Scientist: A tryptophan on one of the target's strands lies against the first helix of our 91-residue minibinder. The target is a tyrosine specific protein phosphatases domain-containing protein from Alteromonas, with this sequence: MADDNGRFPWFSLYGGKICFGNRPDTASWAPLLSAKVSHIATVQTRDENAADIRHQCLTSGLKWMWVPFETTSISASIEEAFLHQYLREITTVLKDGAHLYLHCDSTLSRCSLLFYALCHYNRLPSDSAYCALHSINPQANALSRRELKWAASLGHAALKG

The binder starts as: SEVRKVYDRFFKVLRKVMFEMDDDEDVKKQMKKVLKAFKELIDFVYNENGSDKEEFKKLKKKLKKEIKEFIEIIKGLDPEFAEEIEELLNQ

Colleague: That is target Trp66, flanked by Phe82 and Trp64. The structures and outcomes here are all computed, not measured, and real binding may differ.

Scientist: Binder Met18 rests on target Trp66 and Phe82. What does p.Met18Phe do?

Colleague: Predicted affinity decreases sharply, and the model cannot place the binder reliably. A rigid ring probably fits these aromatics less well than flexible methionine.

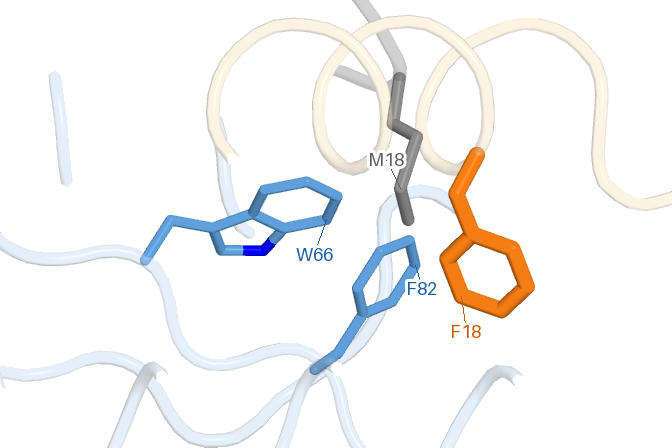
Binder change p.Met18Phe beside target Trp66 and Phe82, with the old side chain gray, the new one orange and target residues blue. Here and below, any dashes link polar atoms that lie close in one sampled model; the text counts only contacts that most of the models share.

Scientist: And p.Asp8Lys with p.Phe19Ile? Asp8 touches target Gln85 and forms a salt bridge with Arg88. Phe19 contacts target Ala50, Ala51, Arg54, Trp64, Trp66 and Arg46, which it also hydrogen-bonds through the backbone.

Colleague: That design is far inferior by the score, with no dependable pose. Lysine may repel Arg88, and isoleucine may underfill the pocket, but the effects are inseparable.

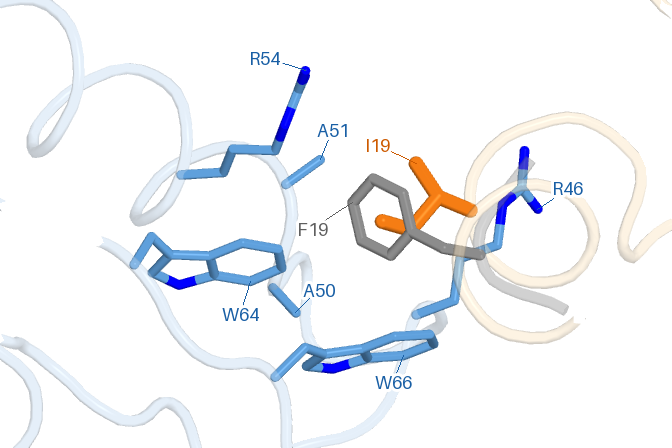
The change p.Phe19Ile among target Arg46, Arg54, Trp64 and Trp66.

Scientist: What about p.Asp8Tyr with p.Arg15Phe? Asp8 pairs with target Arg88. Arg15 lies on target Trp66 and Tyr86, hydrogen-bonds to Trp66's backbone and pairs with Glu89.

Colleague: Together they are predicted to be very harmful, leaving the placement uncertain. Either bulky ring could crowd the interface.

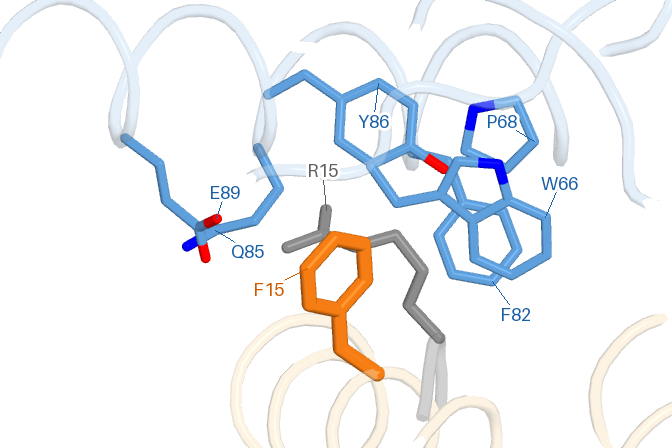
The change p.Arg15Phe near target Trp66, Tyr86 and Glu89.

Scientist: Binder Leu14 leans on target Phe82. How does p.Leu14Arg fare?

Colleague: Predicted affinity falls steeply, and no convincing complex emerges. Burying a charge against that hydrophobic ring is probably costly.

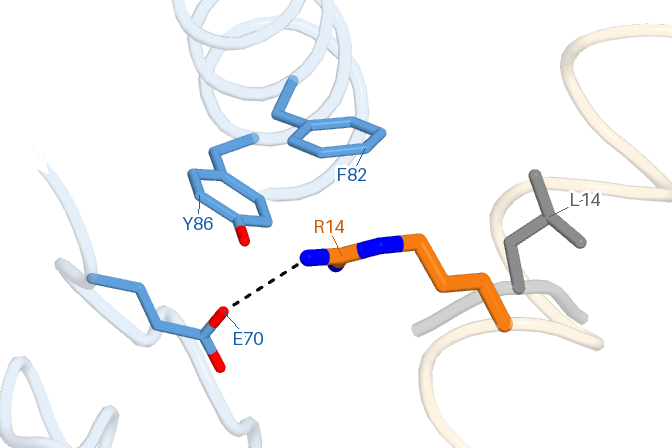
The change p.Leu14Arg near target Glu70, Phe82 and Tyr86.

Scientist: Take p.Arg15Ile with p.Phe19Arg, replacing both the partner of target Glu89 and the ring beside Trp64.

Colleague: The pair is much inferior by the score, and the pose is doubtful. Arginine could be repelled by target Arg46 and Arg54, though the branched isoleucine may contribute.

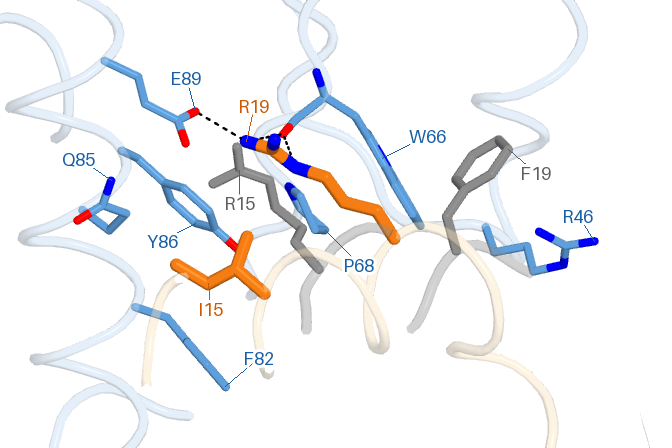
The changes p.Arg15Ile and p.Phe19Arg near target Arg46, Trp66 and Glu89.

Scientist: And p.Phe19Asn alone, where the ring meets both target tryptophans?

Colleague: It is predicted to be severely harmful, with no trustworthy pose. A small amide presumably leaves that hydrophobic surface uncovered.

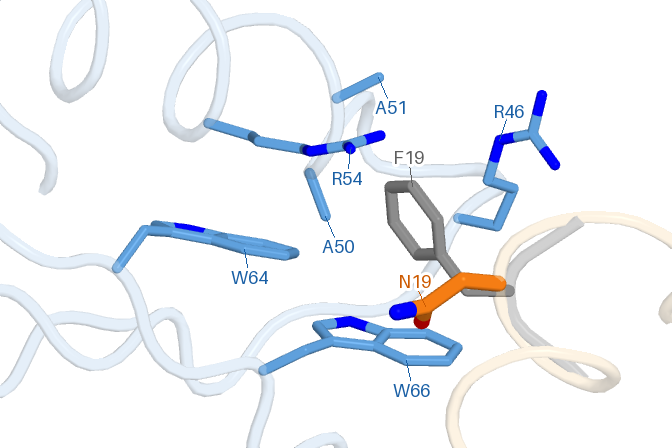
The change p.Phe19Asn, overlaid on the earlier pose, near target Trp64 and Trp66.

Scientist: What if p.Asp8Leu, at the salt bridge to target Arg88, accompanies p.Phe19Gln in the tryptophan pocket?

Colleague: Predicted affinity drops greatly, and the docking is unreliable. Losing the ring could suffice, judging by asparagine, so leucine's effect stays unknown.

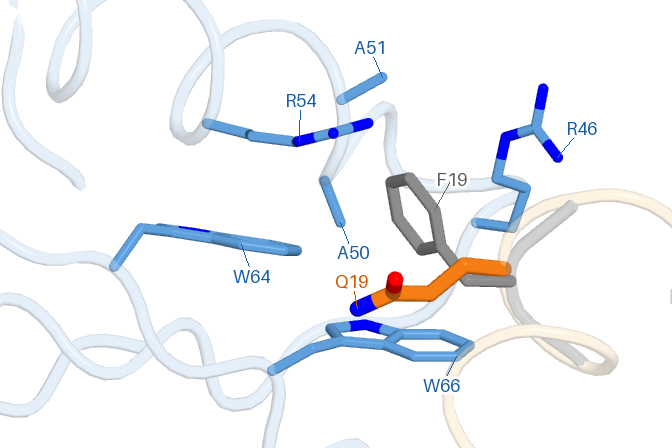
The change p.Phe19Gln, overlaid on the earlier pose, near target Arg54, Trp64 and Trp66.

Scientist: How about p.Arg15Met, at the residue touching target Trp66, Tyr86 and Glu89?

Colleague: It is predicted to be harmless, with no real gain, so the starting design remains the current lead. Met15 packs against target Trp66, Pro68 and Tyr86. Binder Asp8 trades its salt bridge for a hydrogen bond to Gln85, and Leu14 leaves Phe82. A long, flexible chain seems to matter more at 15 than charge.

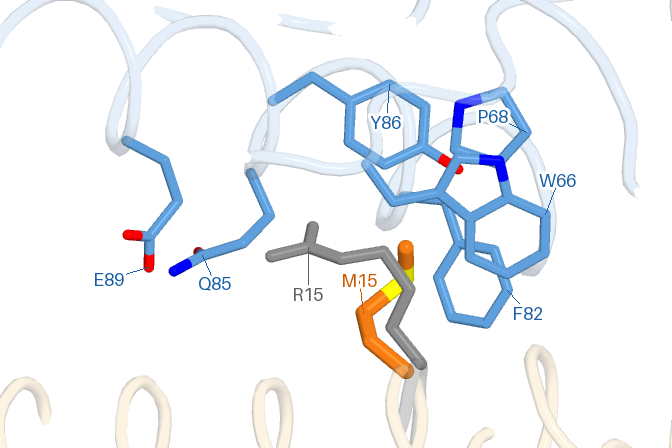
The change p.Arg15Met near target Trp66, Pro68, Tyr86 and Glu89.

Scientist: Does p.Phe19Tyr suit the pocket phenylalanine occupies beside target Ala51 and Trp64?

Colleague: It is inferior by the score, less drastically than the other replacements there, though its pose is also uncertain. The ring probably preserves some fit, while the hydroxyl may lack room or a partner.

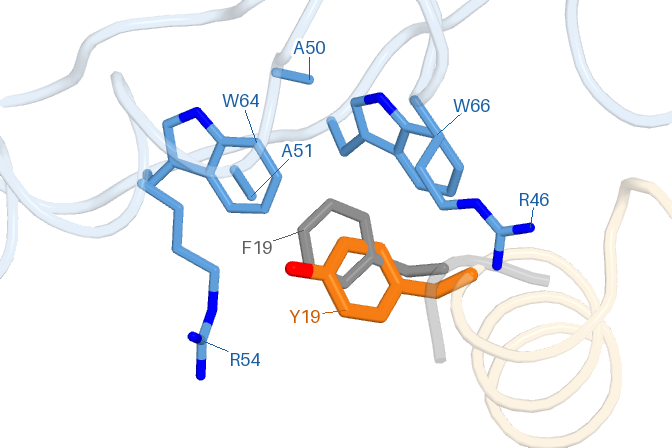
The change p.Phe19Tyr near target Ala51, Arg54, Trp64 and Trp66.

Scientist: And p.Asp8Asn, removing the charge that faces target Arg88?

Colleague: Predicted affinity is essentially unchanged, and the current lead stays. Asn8 hydrogen-bonds to target Gln85, while binder Arg15 loses its bond to Trp66 and Phe19 its packing on Arg46. The salt bridge looks dispensable when a small polar residue substitutes.

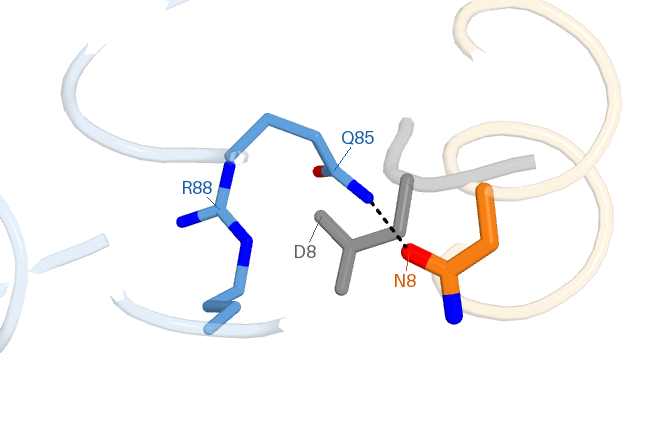
The change p.Asp8Asn beside target Gln85 and Arg88.

Scientist: Consider p.Asp8Gln, again facing target Arg88, with p.Met18Asn, where methionine covers Trp66 and Phe82.

Colleague: This design is far inferior by the score and finds no reliable position. I suspect the polar residue between the aromatics, but neither change appears alone.

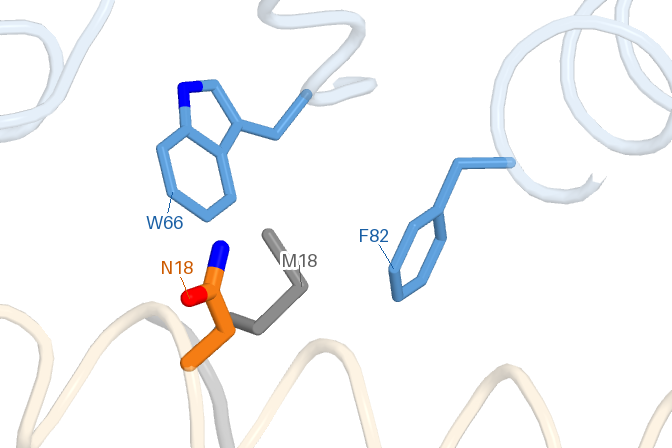
The change p.Met18Asn beside target Trp66 and Phe82.

Scientist: Binder Glu20 pairs with target Arg54, and Lys39 grazes Ser77. What happens with p.Glu20Pro and p.Lys39Met?

Colleague: Predicted affinity decreases greatly, with no credible pose. Proline removes a salt bridge and may distort the first helix's end, although methionine cannot be cleared.

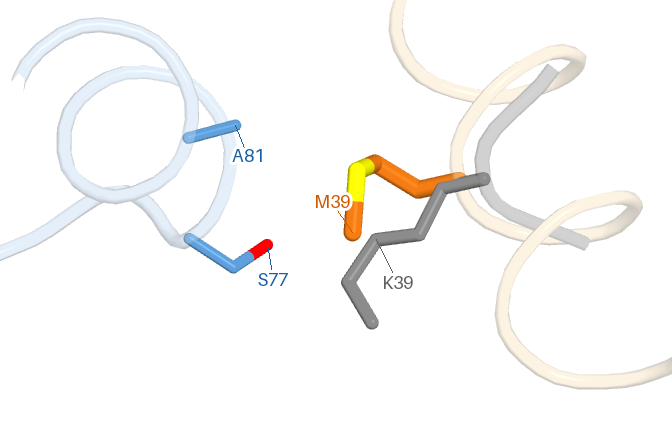
The change p.Lys39Met, overlaid on the earlier pose, near target Ser77 and Ala81.

Scientist: Binder Phe11 sits on target Ala81, Phe82 and Gln85. What of p.Phe11Met?

Colleague: It is about level by the score and is not kept. Methionine reaches the same residues, suggesting that a ring is optional here. Binder Asp22 gains a salt bridge to target Arg46, while Phe19 stops packing on it.

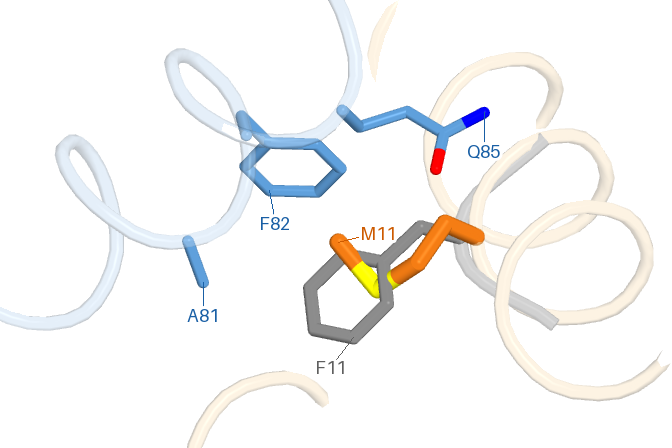
The change p.Phe11Met against target Ala81, Phe82 and Gln85.

Scientist: And p.Met18Gln with p.Phe19Asn, replacing neighbors that both cover target Trp66?

Colleague: They are predicted to be very harmful, and the complex is poorly defined. Asparagine at 19 does similar damage alone, so this says little about glutamine.

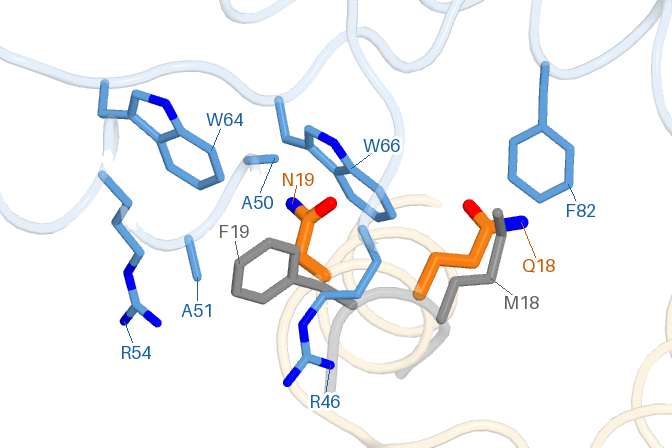
The changes p.Met18Gln and p.Phe19Asn, overlaid on the earlier pose, near target Trp64, Trp66 and Phe82.

Scientist: On the binder's second helix, Leu35 touches target Ile78 and Phe82. What does p.Leu35Val do?

Colleague: Predicted affinity increases, making this the current lead. Val35 touches only Ile78, but binder Tyr7 now reaches target Arg88, and Arg15 hydrogen-bonds to Gln85. The smaller side chain may let the first helix settle better.

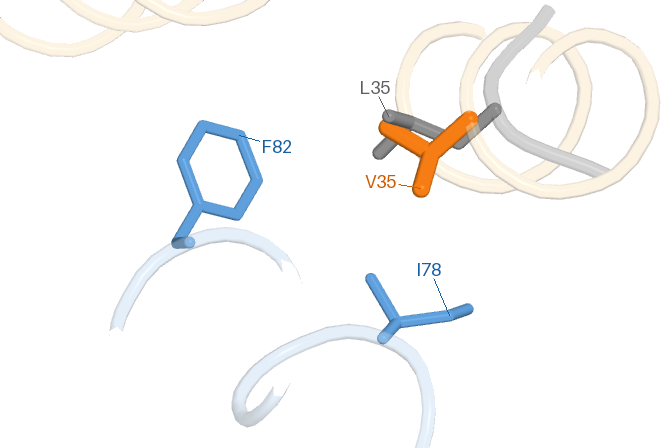
The change p.Leu35Val beside target Ile78 and Phe82.

Scientist: On that background, what about p.Phe11Met with p.Lys39Val? Phe11 contacts target Ala81, Phe82 and Gln85, while Lys39 brushes Ser77 and Ala81.

Colleague: The design is far superior by the score and becomes the current lead. Met11 keeps those partners, and Val39 just skims Ala81. Binder Lys12 gains contact with target Gln85, while Tyr7 leaves Arg88. Methionine alone was neutral on the starting design, so Val39 or the combination may be responsible. The contacts don't explain a gain this large.

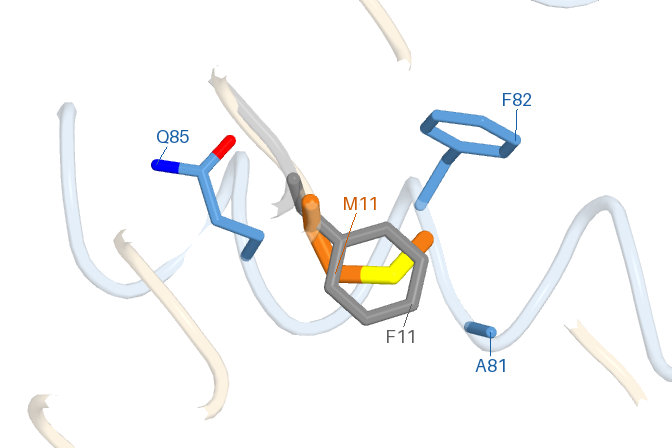
The change p.Phe11Met near target Ala81, Phe82 and Gln85.

Scientist: Binder Asp22, in a loop, touches target Arg46 and sits near the like-charged Asp47. How does p.Asp22Pro fare?

Colleague: Against the current lead, it is predicted to be very harmful. Proline hardly reaches Arg46. Despite some new contacts, including Met18's backbone bond to Arg46, binder Met18 loses target Trp66, Lys12 loses Gln85 and Lys32 loses Ile78. A stiffer loop may shift both helices.

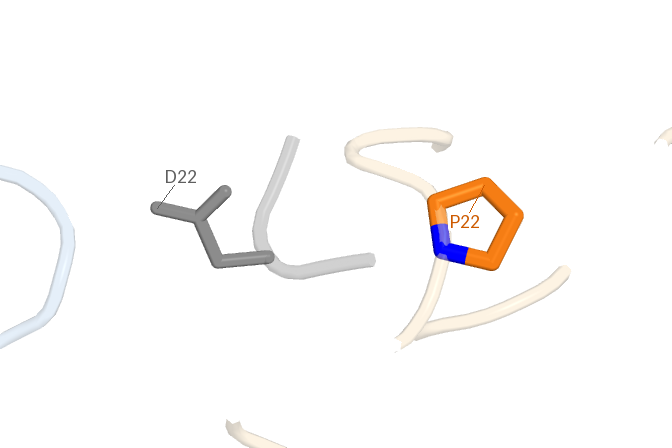
The change p.Asp22Pro, with the old binder overlaid on the new pose.

Scientist: Binder Tyr7 hydrogen-bonds to the backbone of target Ala81. And p.Tyr7His?

Colleague: Predicted affinity decreases sharply. Histidine touches Ala81 and hydrogen-bonds to target Arg88 instead. It is probably too short to reproduce the backbone bond, and the new one apparently doesn't compensate.

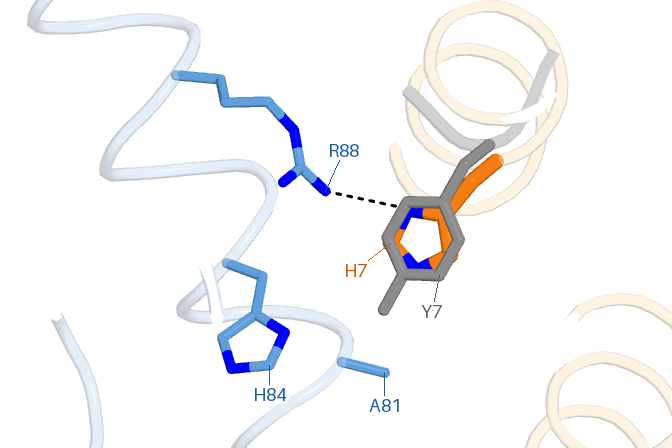
The change p.Tyr7His near target Ala81, His84 and Arg88.

Scientist: Which design is best overall?

Colleague: The one carrying p.Phe11Met, p.Leu35Val and p.Lys39Val. It is far superior to the start by the score, with a confidently modelled interface in which Val35 touches both target Ile78 and Phe82. Its sequence is: SEVRKVYDRFMKVLRKVMFEMDDDEDVKKQMKKVVKAFVELIDFVYNENGSDKEEFKKLKKKLKKEIKEFIEIIKGLDPEFAEEIEELLNQ

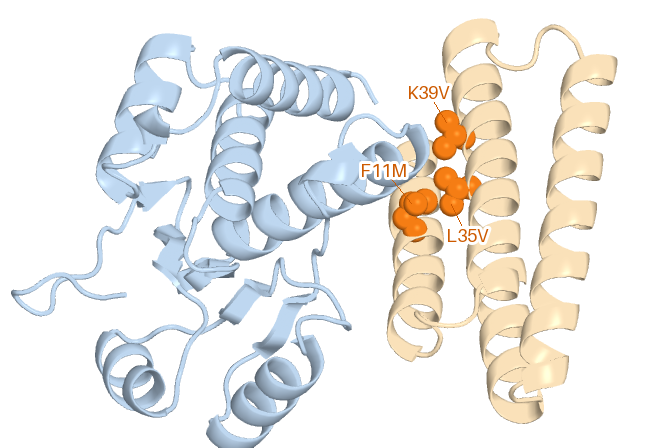
The final complex, with the target pale blue, the binder pale orange and side chains differing from the start as orange spheres.

Scientist: So what does this target want from a binder?

Colleague: The predictions favor hydrophobic cover over target Trp64, Trp66 and Phe82, supplied by phenylalanine at binder position 19, flexible methionine at 18 and leucine at 14. They also favor tyrosine at 7, reaching target Ala81's backbone, and small hydrophobic valine at 35, against Ile78. Valine at 39 does well alongside methionine at 11, where phenylalanine also fits.

Charge matters less at binder 8, where aspartate or asparagine serves, and at 15, where arginine or methionine does. The predictions argue against a charge at 14, a ring at 18, even an added hydroxyl at 19, histidine at 7 and proline at 22. Polar residues at 18 and proline at 20 look risky too, though they appear only in paired changes.